# Reading an antibody interface on a PVC-group toxin

The target, a toxin from the PVC group or possibly one domain of it: MNLVLSPAAISDLQAISQHTLQTWGEEQETRYLDAIWQTLEKVRTHPEAFRSRTDLHHGCRSVRSGRHVIFYITTGTSVEVIRILHAAMDFSSHLTPD

The starting antibody Fv: VH: QVQLVQSGAEVKKPGSSVKVSCKASGGSVSELLISWVRQAPGQGLEWMGWILSAFGLLNYAQKFQGRVIITADESSNTAYMELNSLKSEDTAVYYCAKYPITIGSDGFIEFSFRIDIWGQGTMVTVSS VL: DIVLTQTPLSLPVSLGDQASISCRSSQSASDSSGGRTLHWYLQKPGQSPKLLIYKVSNRASGVPDRFSGSGSGTDFTLKISRVEAEDLGVYFCSQTNSLLKSTFGAGTKLELK

A model of the two together, with the target as the first chain:
């Protein structure tokens, strides 16, 4: 399937990158983001494999990568990443469309 | 259509640095997903990293981590790849290339997993 | 990391011959939707690579129908039904992963006998 990132998910990635770089340095930032991108590949290749979260958003599924949770939906030909949120966040308050 | 034009050939000494330029036309460099790939003489292609600077997205191949710096300058519409601490095995043709992406009016980005346009290549020779 | 193994590395032909080039991936190139991430490039002498086939079997714009791609799982094939002089050069298979990292085979040189 195609991979699509929402504007909010792009902002989430930018924030994760900046925080990890400032806190842990370049090597750890690269490894952490690589793990997120590897998880996105699993989602893209097996989009029905992960937990349903229709309690949060219509058609939503989630998967954990490290300290973050990736939220996505599937459309006919694409996986659309909605958000990438820290596991400690209140997910319902952050899954509102822009 | 998008075209990528690279800087000319360079001869460098071991331990020095090289900075190869890749000027874009037919699109803004900041909104292009620019990849860097090299080809040593008589060998295959080796991916080095990519940048999508409008969105602050960047990735380096682990082999080059710490030696490679990939940037883009919107004012000159040019991407750059800088390789530091050069060794003789860094002698290669260096290509900039792009992945197709679609940026929707709503800001969503759809990624394609193939290179569609290549620059002409820049020969970098590292010798003493 | 994905490793792509091409065979043969050199393929001498006469014009008009059928040619067949194999690419084996260390990891599956298929996804759950039946999509494929394996691509083929042609590099003519003195030129940069050019996209030939994408997603296993789709011809890029302007590519003649004598080129066809097939395969699944880890094994993929590029075929040329009748080799023409303009087809000579080095053929690379490629696979791009979730890090947008492009991995390339070592290449197959298609050359005249």
């Amino acid at each position: 399937m195609n991979l699509v990132l929402s504007p909010a998910a792009i902002s989430d990635l930018q924030a994760i990158s900046q925080h990890t770089l400032q806190t842990w340095g370049e090597e750890q930032e690269t490894r952490y983001l690589d793990a997120i991108w590897q998880t996105l590949e699993k989602v893209r290749t097996h989009p029905e494999a992960f937990r349903s979260r229709t309690d949060l958003h219509h058609g939503c599924r989630s998967v954990r990568s490290g300290r973050h949770v990736i939220f996505y939906i599937t459309t006919g030909t694409s996986v659309e990443v909605i958000r990438i949120l820290h596991a400690a966040m209140d997910f319902s308050s952050h899954l509102t469309p822009d | 259509q998008v075209q990528l034009v690279q800087s000319g050939a360079e001869v460098k000494k071991p331990g020095s640095s090289v900075k190869v330029s890749c000027k874009a036309s037919g699109g803004s460099v900041s909104e292009l997903l620019i990849s860097w790939v090299r080809q040593a003489p008589g060998q295959g292609l080796e991916w080095m990293g990519w940048i999508l600077s409008a969105f602050g997205l960047l990735n380096y191949a682990q082999k080059f981590q710490g030696r490679v710096i990939i940037t883009a300058d919107e004012s000159s519409n040019t991407a750059y790849m800088e390789l530091n601490s050069l060794k003789s095995e860094d002698t290669a043709v260096y290509y900039c290339a792009k992945y197709p992406i679609t940026i929707g009016s709503d800001g969503f980005i759809e990624f394609s997993f193939r290179i569609d346009i290549w620059g002409q290549g820049t020969m970098v020779t590292v010798s003493s | 990391d994905i490793v792509l193994t091409q065979t043969p590395l050199s393929l001498p032909v006469s014009l008009g011959d059928q040619a067949s080039i194999s690419c084996r991936s260390s990891q599956s190139a298929s996804d759950s939707s039946g999509g494929r991430t394996l691509h083929w490039y042609l590099q003519k002498p003195g030129q940069s690579p050019k996209l030939l086939i994408y997603k296993v079997s789709n011809r890029a714009s302007g590519v003649p129908d004598r080129f066809s791609g097939s395969g699944s799982g880890t094994d993929f094939t590029l075929k040329i039904s009748r080799v023409e002089a303009e087809d000579l050069g080095v053929y690379f298979c490629s696979q791009t992963n979730s890090l947008l990292k492009s991995t390339f085979g070592a290449g197959t040189k298609l050359e005249l006998k």

The site includes the toxin's first strand (Asn2 to Leu5), a helical stretch bearing Pro7, Ile10 and Gln14, and a helical face bearing Trp37, Glu41 and Arg44. The antibody's CDR-H3 pairs with the strand, while its light chain meets the helical face.

Antibody residues are marked HC (heavy chain) or LC (light chain) and numbered sequentially along each chain; unmarked residues belong to the toxin. All structures, and the effect of every mutation, come from computation rather than measurement.

## CDR-H3 and the neighboring light-chain loops

HC Ile109 forms a backbone hydrogen bond with Leu5 and rests its side chain against Ile10. What does HC Ile109Val do to the starting design?

It is predicted to strengthen binding greatly and becomes the running best. Valine keeps both interactions, and LC Ser32 gains a hydrogen bond to Glu48. Valine retains the branched shape that suits a strand with one carbon fewer, so it may fit more easily, though the local contacts do not explain so large a gain.

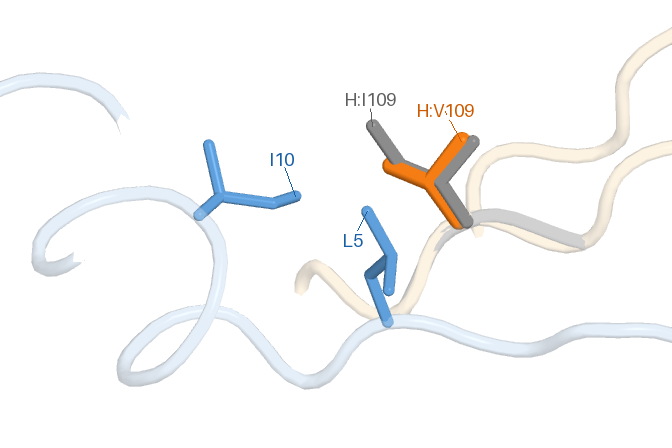
HC Ile109Val beside Leu5 and Ile10, with the old side chain in gray, the new one in orange and toxin residues in blue. Each close-up shows one of several predicted models, with close polar atoms joined by dashes; the text counts only contacts that most of the models share.

HC Asp106 only grazes Pro7, while LC Ser98 lies against Glu41 and hydrogen-bonds to it through the backbone. How does HC Asp106Asn with LC Ser98Thr fare?

The pair is predicted to weaken binding and is dropped. HC Asn106 stays peripheral. LC Thr98 touches Trp37, Leu40 and Glu41 and hydrogen-bonds to Arg44, but the bond to Glu41 disappears, as does that between LC Ser32 and Glu48. The extra methyl may shift the loop, although neither mutation is isolated.

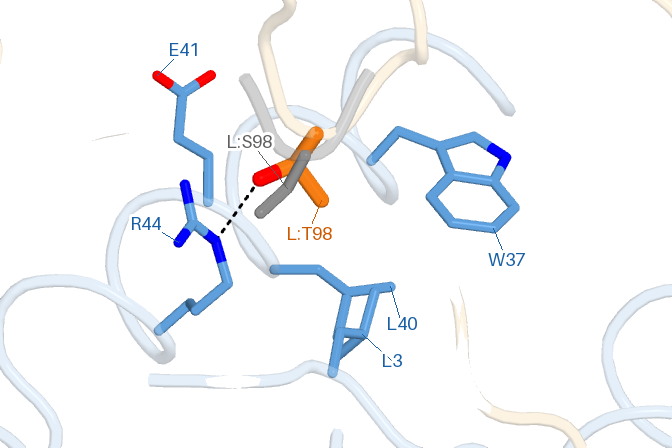
LC Ser98Thr with Leu3, Trp37, Leu40, Glu41 and Arg44.

HC Val109 sits against Leu5 and Ile10, and LC Ser32 hydrogen-bonds to Thr45 and Glu48. What follows from HC Val109Met with LC Ser32Thr?

Predicted binding weakens sharply, and the running best stands. The complex has no reliable modelled arrangement, so new contacts cannot be read. Long, unbranched methionine could be a poor fit where valine outdoes isoleucine, but the threonine may contribute.

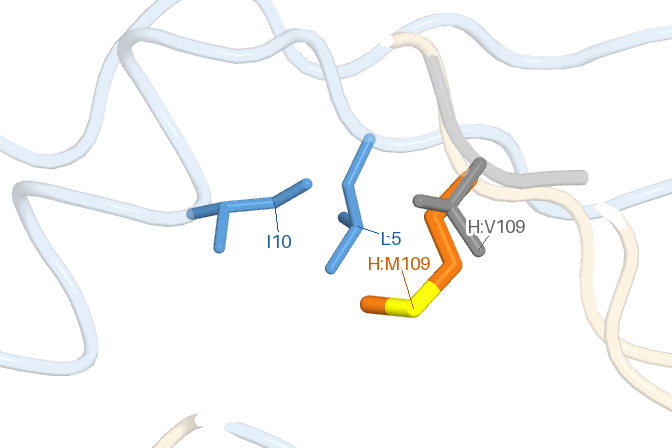
HC Val109Met with Leu5 and Ile10.

HC Phe113 lies against Leu3 and Arg44, and LC Ser98 against Glu41. What happens with HC Phe113Tyr and LC Ser98Gln?

This variant is predicted to weaken binding severely and is discarded. Its placement on the toxin is uncertain. Both mutations add bulk and polar atoms near the helical face, and either could crowd it.

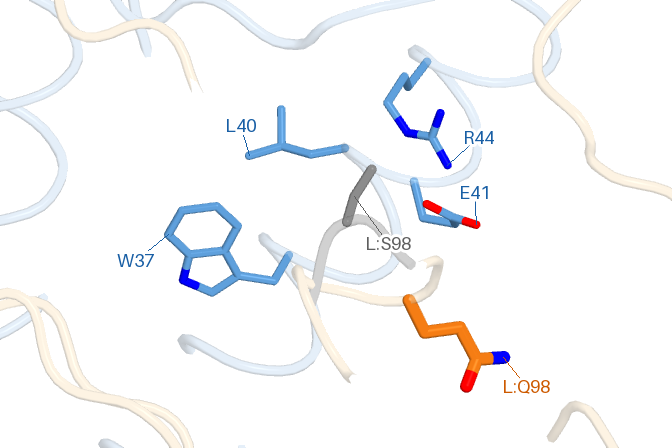
LC Ser98Gln, laid onto the earlier design's pose, with Trp37, Leu40, Glu41 and Arg44.

HC Phe108 covers Val4, Ser6, Pro7 and Glu80. What is the effect of HC Phe108Leu?

A large loss of binding is predicted, so phenylalanine stays. The variant finds no convincing docked position. Since leucine is also hydrophobic, the patch probably needs the breadth of a flat ring, a shape that stacks well against proline.

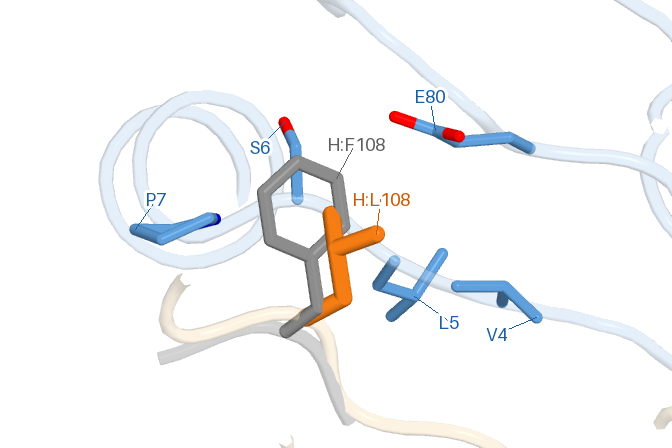
HC Phe108Leu with Val4, Leu5, Ser6, Pro7 and Glu80.

## The light chain at Glu41 and Arg44

LC Thr37, in CDR-L1, just brushes Arg44. How does LC Thr37Asp compare?

It is predicted to strengthen binding and takes over as the running best. The aspartate forms a salt bridge with Arg44, while LC Ser32 loses its bond to Glu48. Pairing opposite charges is the likely benefit, and the Glu48 bond appears dispensable.

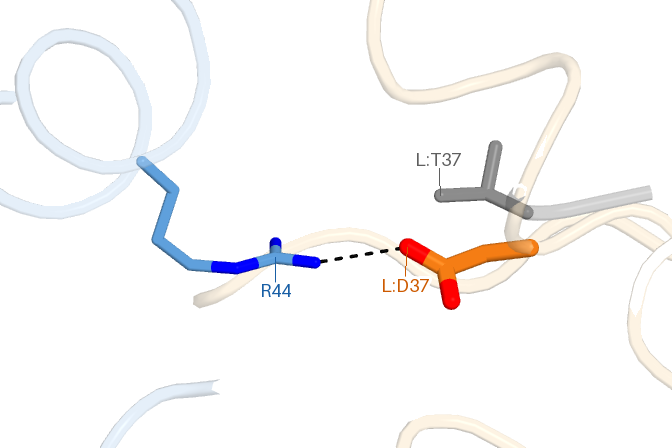
LC Thr37Asp with Arg44.

In CDR-L3, LC Asn97 is at the fringe of Glu41 and Arg44, and LC Leu99 contacts Asp34, Trp37 and Gln38. What comes of LC Asn97Arg with LC Leu99Ser?

Together they are predicted to strengthen binding, and both join the running best. LC Arg97 lies along Glu41 and forms a salt bridge with it. LC Ser99 keeps only the Trp37 contact, and HC Asn59 loses a hydrogen bond to Asp34. The new charge pair is a plausible cause, but the credit cannot be divided.

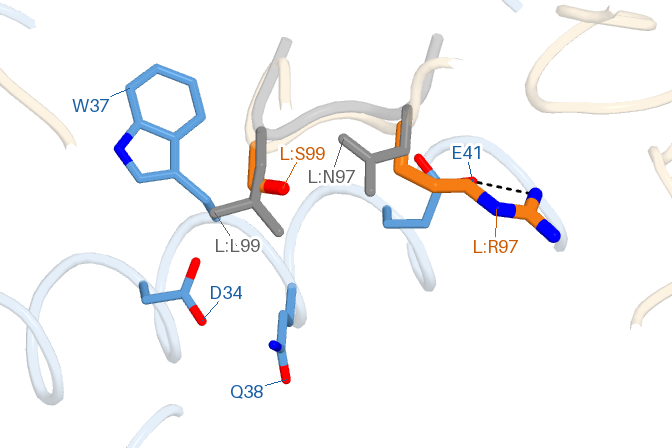
LC Asn97Arg and LC Leu99Ser with Asp34, Trp37, Gln38 and Glu41.

## The aromatic side chains of CDR-H3

HC Phe111 pairs its backbone with Leu3 and sets its ring against Leu5. What does HC Phe111His do?

The prediction is much weaker binding, and the mutation is rejected. No dependable complex emerges. Histidine offers the same backbone groups, so its smaller, polar ring probably suits the greasy surface of Leu5 poorly.

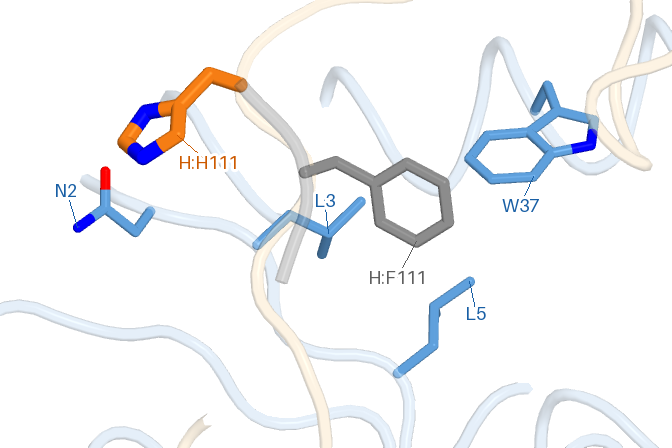
HC Phe111His with Asn2, Leu3, Leu5 and Trp37.

Back at the patch of Val4, Ser6, Pro7 and Glu80, how does HC Phe108Tyr perform?

Predicted binding is essentially unchanged, and the running best keeps phenylalanine. Tyrosine covers the same residues. Taken with the leucine variant, this suggests that the ring matters, while a hydroxyl is tolerated without clear benefit.

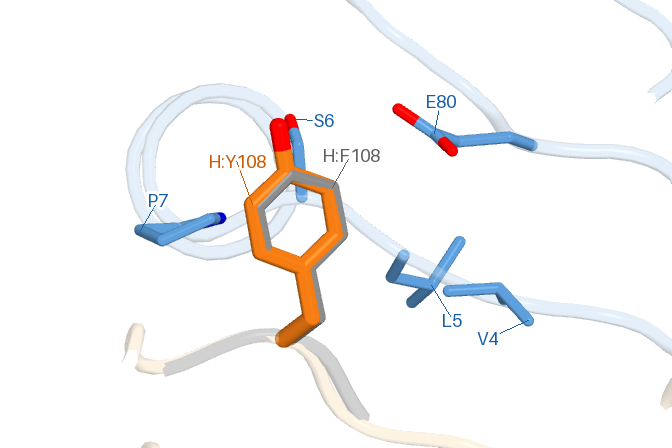
HC Phe108Tyr with Val4, Leu5, Ser6, Pro7 and Glu80.

HC Phe113 touches both Leu3 and Arg44. What is the result of HC Phe113Trp?

It is predicted to weaken binding and is not kept. Tryptophan touches the same residues and HC Glu110 gains contact with Asn2, but LC Ser33 loses its hydrogen bond to the Arg44 backbone. The larger ring may nudge the toxin away from CDR-L1.

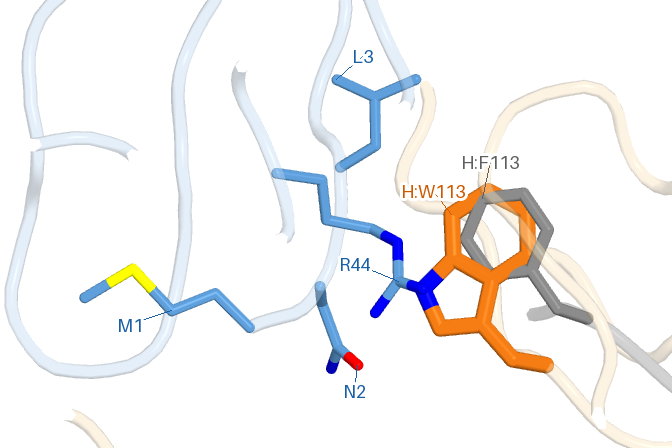
HC Phe113Trp with Met1, Asn2, Leu3 and Arg44.

Arg44 meets both the ring of HC Phe113 and the charge of LC Asp37. How do HC Phe113Met and LC Asp37Asn affect binding?

Weaker binding is predicted, leaving the running best in place. Methionine hardly reaches Leu3 or Arg44, and neutral asparagine gives up the salt bridge. The LC Arg97 bridge to Glu41 and the LC Ser33 bond to Arg44 also go. New contacts with Met1, Asn2 and Thr45 apparently fail to compensate, though each mutation's share is unknown.

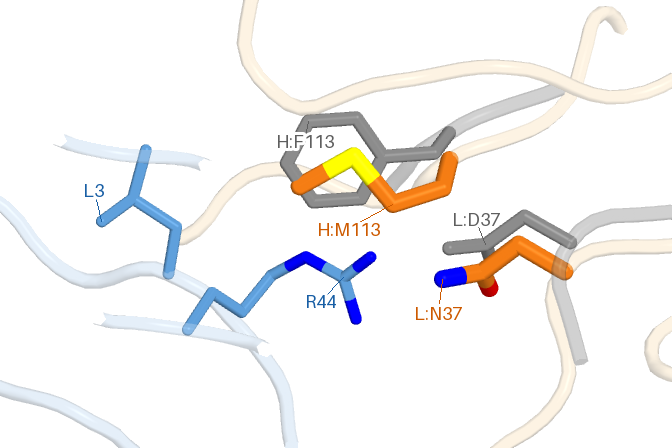
HC Phe113Met and LC Asp37Asn with Leu3 and Arg44.

## Around Trp37, Ile10 and the first strand

LC Ser99 rests against Trp37. What changes with LC Ser99Phe?

Binding is predicted to stay about the same, so serine is retained. Phenylalanine contacts Leu3 and Trp37, and its backbone hydrogen-bonds to Glu41. HC Leu57 also reaches Trp37, but LC Ser98 loses packing against Glu41, and LC Arg97 comes close to the like-charged Arg44. Gains and losses may cancel at a position that accepts very different sizes.

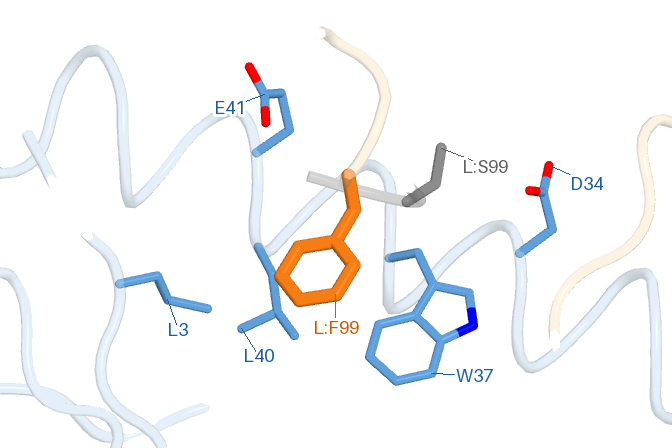
LC Ser99Phe with Leu3, Asp34, Trp37, Leu40 and Glu41.

HC Phe55, in CDR-H2, leans on Ile10 and hydrogen-bonds to Gln14 through its backbone, whereas LC Gly35 has no lasting toxin contact. What about HC Phe55Tyr with LC Gly35Asp?

The predicted effect on binding is negligible, and neither is carried forward. Tyrosine preserves both interactions, the aspartate finds no steady partner, and LC Ser33 loses its bond to Arg44. Neither the hydroxyl nor the charge seems to add anything useful.

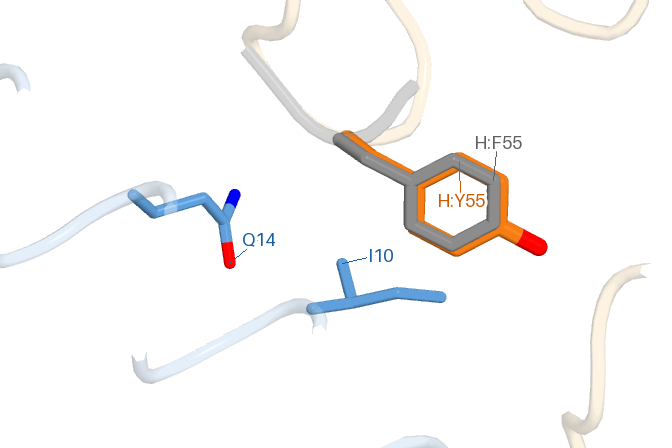
HC Phe55Tyr with Ile10 and Gln14.

HC Phe108 spans Val4, Ser6, Pro7 and Glu80, and HC Phe113 meets Leu3 and Arg44. Where do HC Phe108Pro and HC Phe113Met lead?

They are predicted to weaken binding drastically and are set aside. The antibody can no longer be placed with confidence. Proline removes the aromatic ring and constrains the backbone beside the strand pairing. It is the likelier cause, since the earlier variant containing HC Met113 still docked, but it is not tested alone.

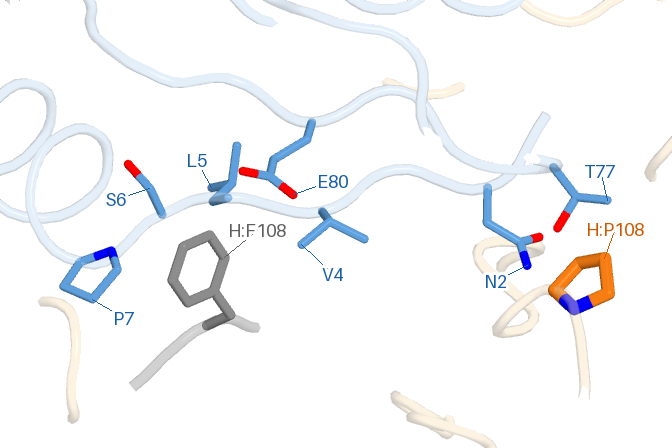
HC Phe108Pro, laid onto the earlier design's pose, with Asn2, Val4, Leu5, Ser6, Pro7, Thr77 and Glu80.

LC Ser98 now touches Leu40 and hydrogen-bonds to Glu41 and Arg44, while HC Phe108 covers the patch around Pro7. How does HC Phe108Pro fare alongside LC Ser98Asp?

Predicted binding falls steeply, and the running best is unchanged. There is no trustworthy structure to inspect. Losing the ring could be enough, and the aspartate may also be repelled by Glu41.

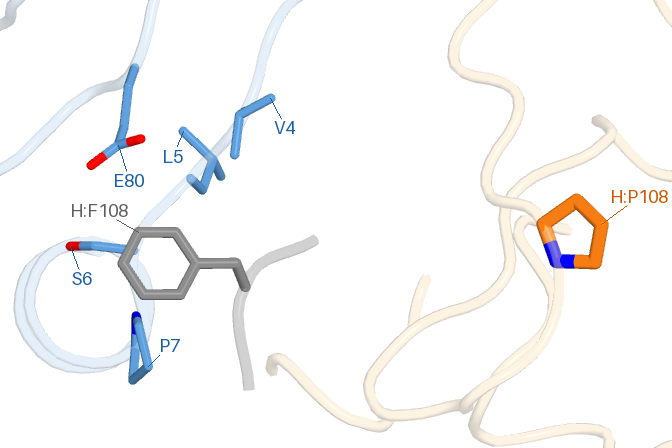
HC Phe108Pro, laid onto the earlier design's pose, with Val4, Leu5, Ser6, Pro7 and Glu80.

## The whole interface

The best design overall carries HC Ile109Val, LC Thr37Asp, LC Asn97Arg and LC Leu99Ser. It has a confidently modelled interface and is predicted to bind far more strongly than the starting antibody.

Its sequence: VH: QVQLVQSGAEVKKPGSSVKVSCKASGGSVSELLISWVRQAPGQGLEWMGWILSAFGLLNYAQKFQGRVIITADESSNTAYMELNSLKSEDTAVYYCAKYPITIGSDGFVEFSFRIDIWGQGTMVTVSS VL: DIVLTQTPLSLPVSLGDQASISCRSSQSASDSSGGRDLHWYLQKPGQSPKLLIYKVSNRASGVPDRFSGSGSGTDFTLKISRVEAEDLGVYFCSQTRSSLKSTFGAGTKLELK

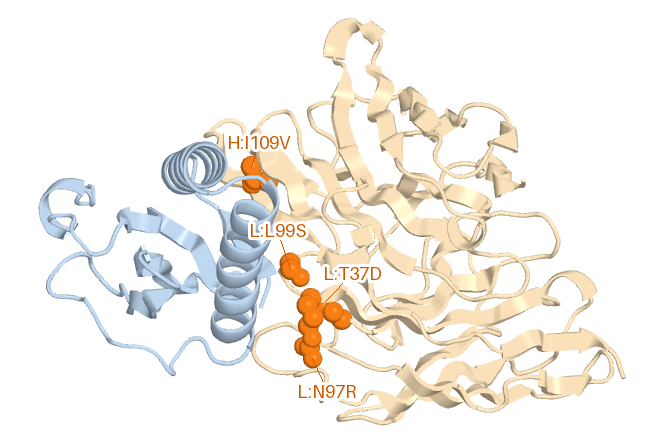
The final complex, with the toxin in pale blue, the antibody in pale orange and side chains that differ from the start as orange spheres.

Along the toxin's first strand, the predictions favor backbone pairing with Leu3 and Leu5, supported by well-fitted hydrophobic side chains: compact valine at HC 109, phenylalanine or tyrosine at HC 108, and phenylalanine at HC 111 and HC 113. HC Trp50 on Trp37 and an aromatic ring at HC 55 on Ile10 complete the modelled packing, though their necessity is untested.

On the helical face, they favor complementary charges: aspartate at LC 37 for Arg44 and, with less direct evidence, arginine at LC 97 for Glu41. Serine is the safest choice at LC 98, where every replacement, always paired with another mutation, comes with weaker predicted binding. LC 99 accepts serine or phenylalanine.

The predictions argue against removing the aromatic ring at HC 108, putting a polar ring at HC 111, enlarging the ring at HC 113, or giving up the packing and salt bridge at Arg44 together.